# Reading a minibinder's interface with an aldolase subunit

The starting design is a 79-residue minibinder modelled against the non-catalytic subunit of a Vibrio class II D-tagatose-bisphosphate aldolase, possibly just one domain of it.

Target sequence: MIESHPHLVFEAHSTDYQNPQAYHELIRDHFAILKVGPALTFAVREALFALDAAEKEWIGVHQASHLRDTIEQVMHEQPNYWRSHYQSKGHQQFLDCNYSLSDRIRYYWTHPEVQTAQQALFEHLIEKPLPTTLLSQYLPNQARAIAQQHIANH

Starting design: GNNPLLVVLVIIRALLEAVDDDDEREELEELEEDVDAADDDPDAVIDLTITIDRDAPDDDDDPVLVIDVRYFPRDFLSR

Predicted structure:
Amino acid sequence: MIESHPHLVFEAHSTDYQNPQAYHELIRDHFAILKVGPALTFAVREALFALDAAEKEWIGVHQASHLRDTIEQVMHEQPNYWRSHYQSKGHQQFLDCNYSLSDRIRYYWTHPEVQTAQQALFEHLIEKPLPTTLLSQYLPNQARAIAQQHIANH
Amino acid sequence: GNNPLLVVLVIIRALLEAVDDDDEREELEELEEDVDAADDDPDAVIDLTITIDRDAPDDDDDPVLVIDVRYFPRDFLSR
Repeated sequence: MIESHPHLVFEAHSTDYQNPQAYHELIRDHFAILKVGPALTFAVREALFALDAAEKEWIGVHQASHLRDTIEQVMHEQPNYWRSHYQSKGHQQFLDCNYSLSDRIRYYWTHPEVQTAQQALFEHLIEKPLPTTLLSQYLPNQARAIAQQHIANH
Repeated sequence: GNNPLLVVLVIIRALLEAVDDDDEREELEELEEDVDAADDDPDAVIDLTITIDRDAPDDDDDPVLVIDVRYFPRDFLSR
């Protein structure tokens, strides 16, 4: 456990905090570690791209994280994980890089610029959660599932 | 209401729709239960990280998806 910053506790830091109640809240880390195939990385990409679009509508383009734009920029600056796999040109290349089932984006999630943009996206949507109408527009299946689960549990 | 964990639940639900392995589904369902049960202090700050482990980003590897949700009090950020 490493204790200087709670969100740096991903490297096992947990305590620099003296209030027992706040200390208890700081150690409430909820995580999953999954061995995943391309279907789950593709689903992550789908969800994050939808959230990126919803974010821009919700807080405006100027304040948005630009996660999707950042991924596209990084992939074209460092094309080694997709260029040999996609023979397409022009607009079809754009479609392959962003939406292909092989999901070559999955190799870029660890890139520092992509992580910074992802963190901004999450910070914005945690600070100002999406209203139901935007959620249903961009992630309708998940919005319905969450709404149905909430009703059934209450 | 305003649920600051909504973005986390949305991502978990998206993954649950795509998953077809029973062990992976069970882990995602356990994470969803933990997130649902989390004490939701409106003054607390939530930090969310999603990453795919570099050791397994290739087609023939077992990539590792990590989802981490952390709570800490709002006054901690003023440091």

The binder's first helix lays Val7, Val10, Ile11 and Leu15 against target helices bearing Val44, Leu51, Phe122 and Leu135. Its second strand pairs, backbone to backbone, with the target's strand from His30 to Val36. All structures and binding outcomes here are computational estimates, and none has been measured.

## Step 1

Q: What does lysine in place of Ile67 do in the binder's second strand?

A: Predicted affinity is about the same. Ile67 makes a backbone hydrogen bond with target Ala32, whereas lysine only grazes target Gln115 in a shifted pose. The contacts don't explain why this costs so little.

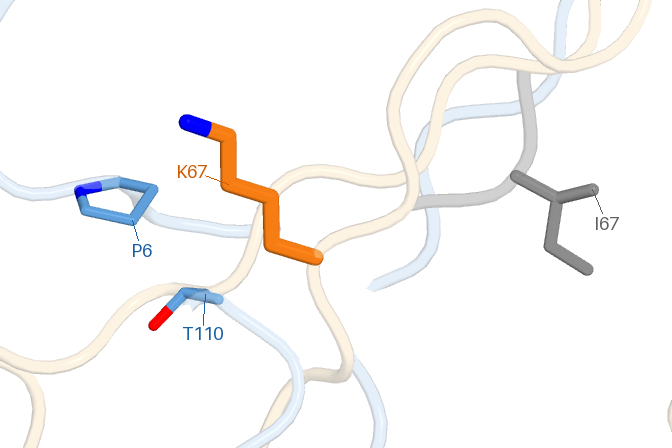
Lysine (orange) in place of Ile67 (gray, overlaid on the new pose), with target Pro6 and Thr110 in blue. In every panel, a dashed line is a polar contact in that particular model; the description keeps to bonds found in a majority of the models.

## Step 2

Q: How does glutamate in place of Arg74 fare in the third helix?

A: It scores level with the starting design. Arginine barely reaches target Glu127 and glutamate has no lasting contact, so the charge here seems unimportant.

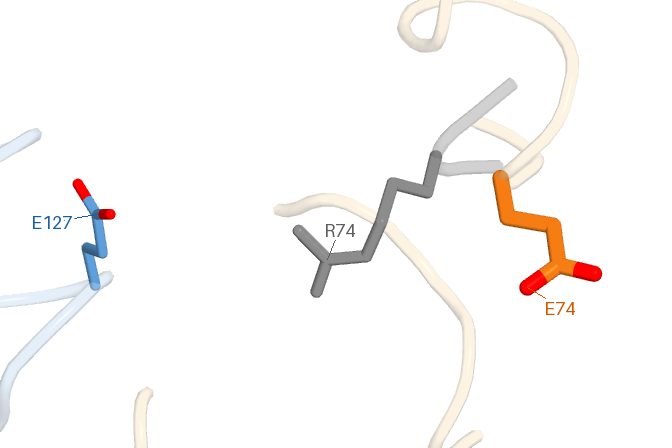
Glutamate in place of Arg74, with target Glu127.

## Step 3

Q: What about serine in place of Arg13, in the first helix?

A: Predicted binding holds steady. Arginine rests against target Gln142 and Ile146, while serine keeps only Gln142. The longer reach appears dispensable.

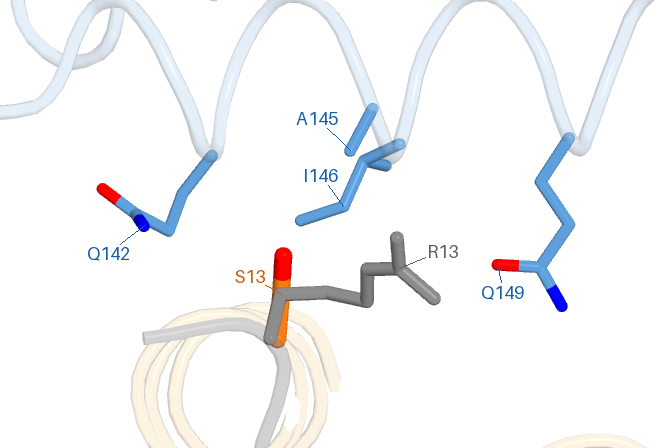
Serine in place of Arg13, with target Gln142, Ala145, Ile146 and Gln149.

## Step 4

Q: What follows from arginine in place of Ile52, in the first strand?

A: The design scores much as before. Isoleucine packs against target Thr41 and Trp109. In a shifted pose, arginine hydrogen-bonds to Tyr81 and leans on Thr110 instead, perhaps an even trade.

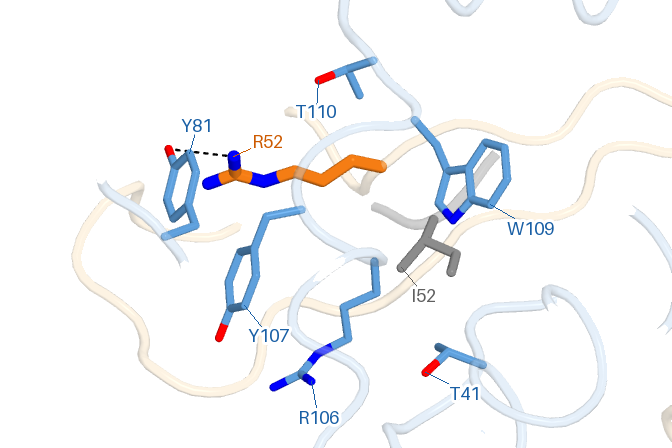
Arginine in place of Ile52, with target Thr41, Tyr81, Trp109 and Thr110.

## Step 5

Q: Does glutamate in place of Asp59, in a binder loop, matter?

A: Predicted affinity hardly moves. Aspartate forms salt bridges with target Arg104 and Arg106 and a hydrogen bond with Tyr107. Glutamate keeps the charge but none of these contacts, suggesting that they contribute little overall.

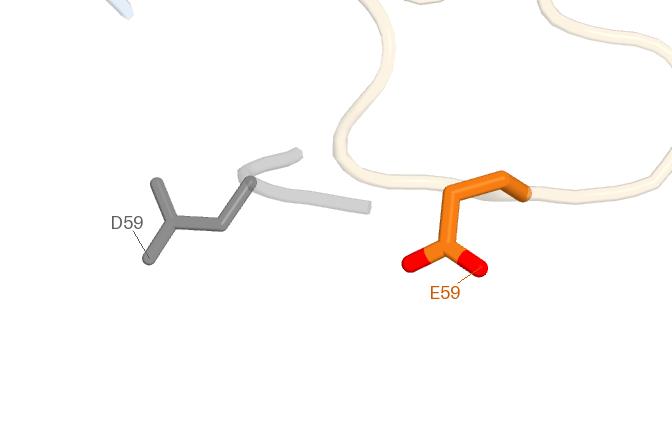
Glutamate in place of Asp59, with the old binder overlaid on the new pose and no target residue near enough to draw.

## Step 6

Q: What comes of tryptophan in place of Phe76, in the third helix?

A: It is an equally good predicted binder. Phenylalanine has no stable target contact here. The larger ring reaches target Ile27, apparently to little benefit.

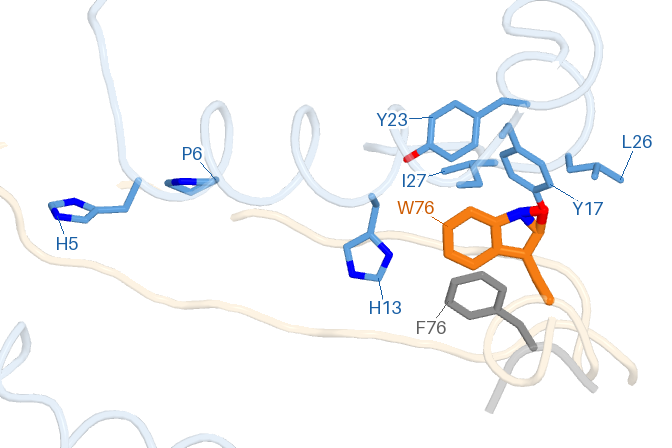
Tryptophan in place of Phe76, with target Tyr23, Leu26 and Ile27.

## Step 7

Q: How does the first helix take isoleucine in place of Leu6?

A: Predicted affinity stays put. Both side chains touch target Leu135, and isoleucine adds Ile146. Binder Val7 and Val10 give up some packing, which may offset the addition.

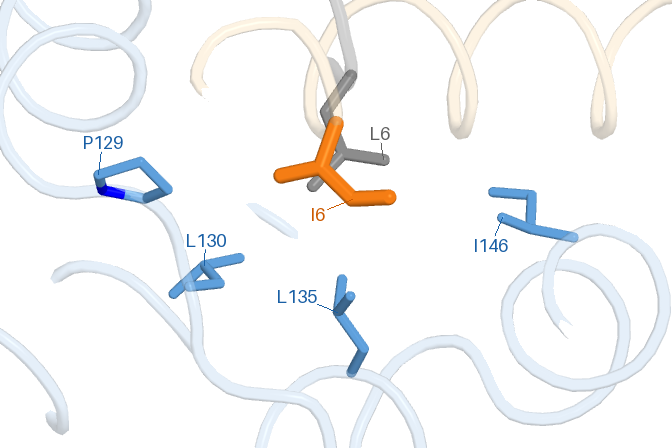
Isoleucine in place of Leu6, with target Leu130, Leu135 and Ile146.

## Step 8

Q: What happens with alanine in place of Val69, in the second strand?

A: It scores about the same. The pose shifts, but the backbone hydrogen bond to target His30 survives, as it can with a smaller side chain.

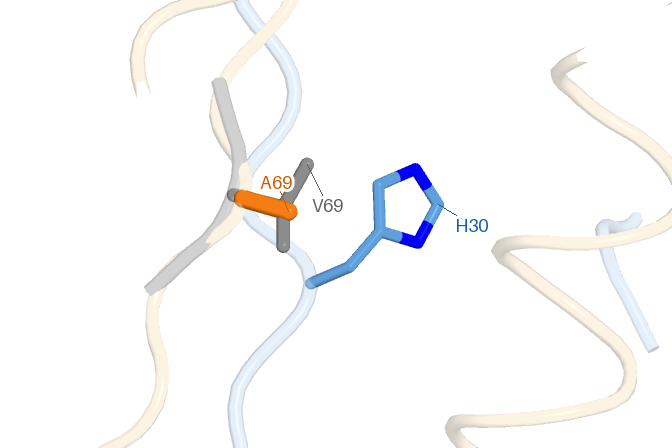
Alanine in place of Val69, with target His30.

## Step 9

Q: And glutamine in place of Ala37, in the second helix?

A: The prediction is essentially unchanged. Alanine just brushes target Arg28, and glutamine finds no regular partner. This position probably lies at the interface's margin.

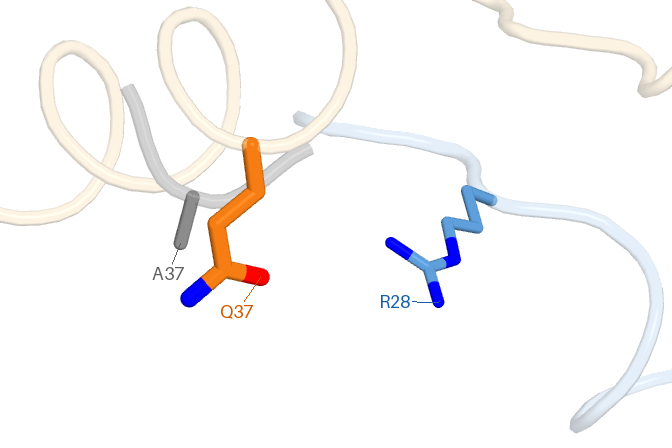
Glutamine in place of Ala37, with target Arg28.

## Step 10

Q: What does tryptophan in place of Val69 do in the second strand?

A: Predicted affinity is again similar. Tryptophan retains the backbone bond to target His30 and also packs against that residue. With alanine, valine and tryptophan all comparable, the backbone likely matters more than side-chain size.

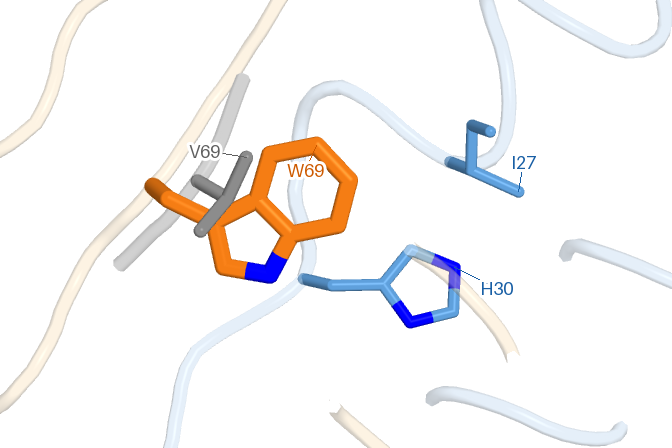
Tryptophan in place of Val69, with target Ile27 and His30.

## Step 11

Q: How does aspartate in place of Pro57 play out in the binder's loop?

A: It scores on a par with the starting design. Proline's faint touch on target Tyr107 disappears, and neither that contact nor the ring's rigidity seems necessary.

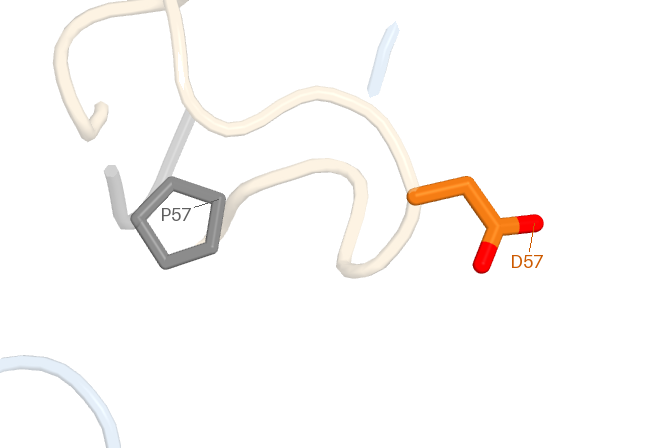
Aspartate in place of Pro57, with the old binder overlaid on the new pose and no target residue within drawing range.

## Step 12

Q: What is the effect of glutamine in place of Arg70, in the second strand?

A: There is no clear change in predicted affinity. Arginine lies against target His7 and Asp29, and glutamine against Asp29 alone. A positive charge beside that aspartate appears optional.

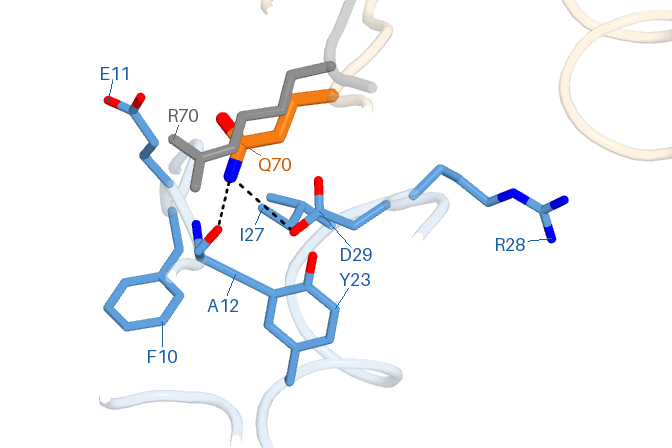
Glutamine in place of Arg70, with target Ile27, Arg28 and Asp29.

## Step 13

Q: What about asparagine in place of Asp59, in the loop?

A: This is a better predicted binder and becomes the best design so far. Like glutamate, asparagine loses the links to target Arg104, Arg106 and Tyr107, so that loss alone cannot explain the gain.

The pose shifts: binder Val10 meets target Leu51, Leu15 meets Val36, and Ala18 meets Phe42. Meanwhile binder Val7 leaves Leu51 and Ile126, and Val10 leaves Leu135. A neutral residue may let this acidic loop settle differently, though the contacts leave the cause open.

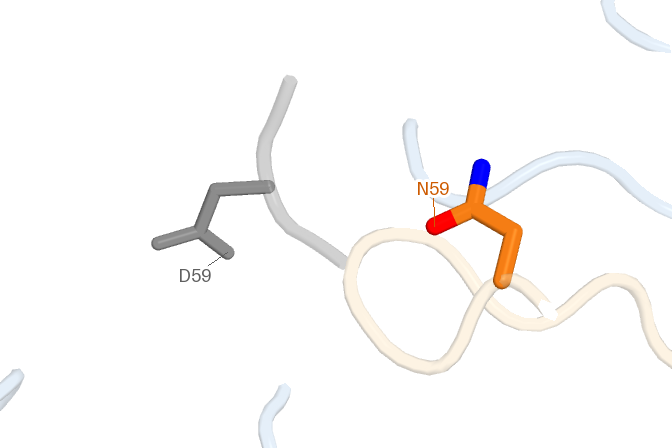
Asparagine in place of Asp59, with the old binder overlaid on the new pose and no target residue close enough to show.

## Step 14

Q: With Asn59 carried forward, how does glutamine in place of Val10 fare in the first helix?

A: Predicted affinity is far lower, and the mutation is dropped. Valine packs against target Leu51 and Leu139. Glutamine sits against Leu135 and Leu139 in a shifted pose, and binder Arg13 loses touch with target Gln142 and Ala145. The likely cost is burying a polar amide among leucines, whose side chains offer no hydrogen bonds to replace those with water.

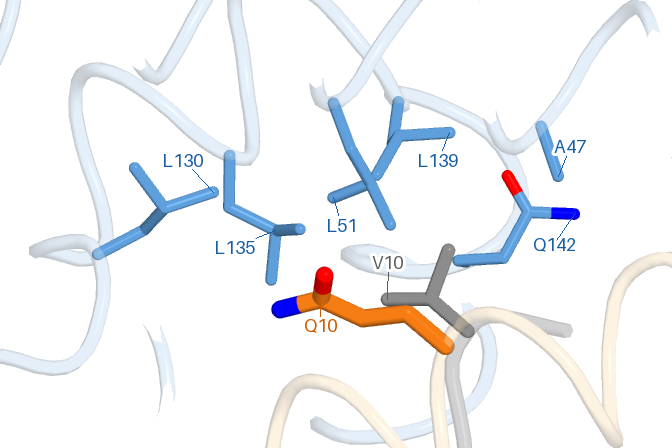
Glutamine in place of Val10, with target Leu51, Leu130, Leu135 and Leu139.

## Step 15

Q: What does proline in place of Glu17 do, late in the first helix?

A: It scores alongside the best design so far. Glutamate's contact with target Asn141 is lost. Proline often disrupts helices, but may be tolerated this near the end of one.

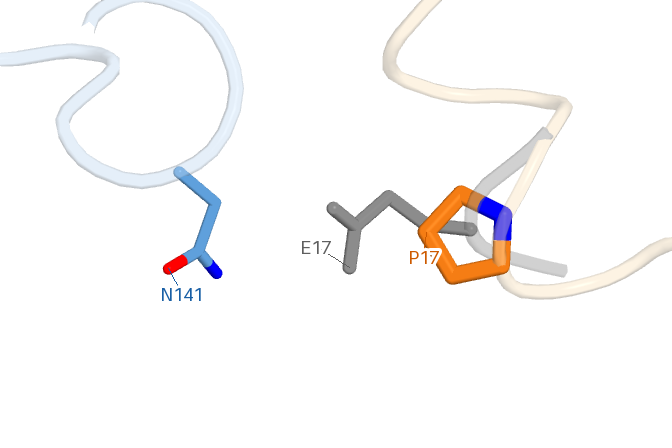
Proline in place of Glu17, with target Asn141.

## Step 16

Q: What comes of phenylalanine in place of Pro63, in the second strand?

A: It scores above the Asn59 design and is kept. Both residues pack against target Arg106 and Tyr107, but phenylalanine also makes a backbone hydrogen bond with Val36, one that proline made in the starting design. An aromatic ring suits arginine and tyrosine neighbours, and a backbone freed from proline's ring may pair more easily.

The pose shifts too. Binder Val7 regains target Leu51 and Ile126, and Val10 regains Leu135, while the first-helix contacts gained in step 13 disappear. The benefit may therefore not be purely local.

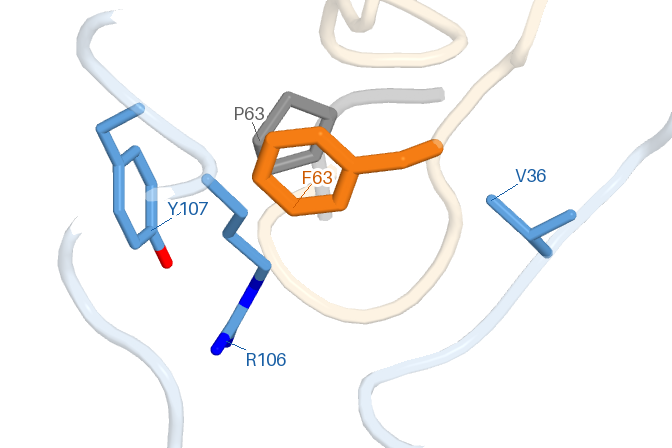
Phenylalanine in place of Pro63, with target Val36, Arg106 and Tyr107.

## Step 17

Q: With Asn59 and Phe63 present, what about arginine in place of Glu32, in the second helix?

A: Predicted affinity is much the same, so Glu32 stays. Either side chain only skims target Gln149, which probably leaves the charge little to act on.

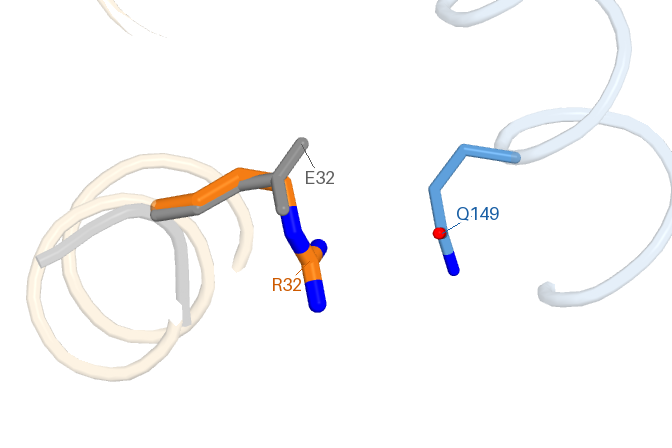
Arginine in place of Glu32, with target Gln149.

## What this target wants from a binder

The best design overall has asparagine in place of Asp59 and phenylalanine in place of Pro63. It is a far better predicted binder than the starting design, and its interface is modelled with confidence.

Final design: GNNPLLVVLVIIRALLEAVDDDDEREELEELEEDVDAADDDPDAVIDLTITIDRDAPDNDDDFVLVIDVRYFPRDFLSR

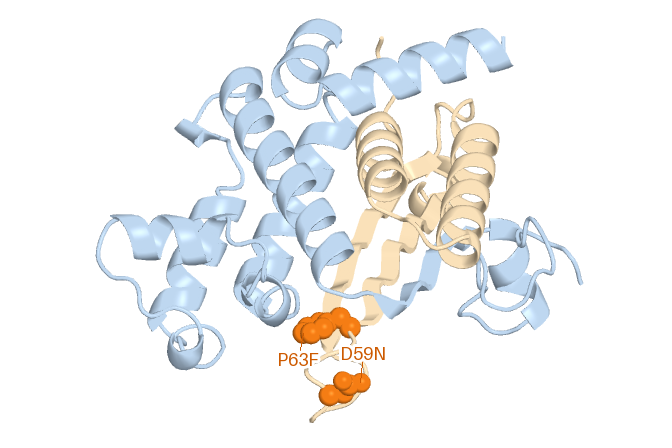
The final complex, with the target pale blue, the binder pale orange, and Asn59 and Phe63 as orange spheres.

The predictions favor a nonpolar face on the first helix. Binder Leu6, Val7, Val10, Ile11 and Leu15 cover a target surface that includes Val44, Leu51, Phe122, Leu135 and Leu139, while binder Leu48 and Ile50 add packing on Phe122. Val10 is the most sensitive of those tested, so avoid a polar residue such as glutamine there.

They also favor a strand that pairs with the target's, through the backbones of binder residues 63, 65, 67, 69 and 71. Position 63 does better with an aromatic ring against target Arg106 and Tyr107 than with proline, whereas position 69 accepts small or large side chains.

At binder position 59, neutral asparagine is preferred to either acid, even at the cost of salt bridges. Reversing charges at the margins, or adding an isolated contact there, brings no predicted gain.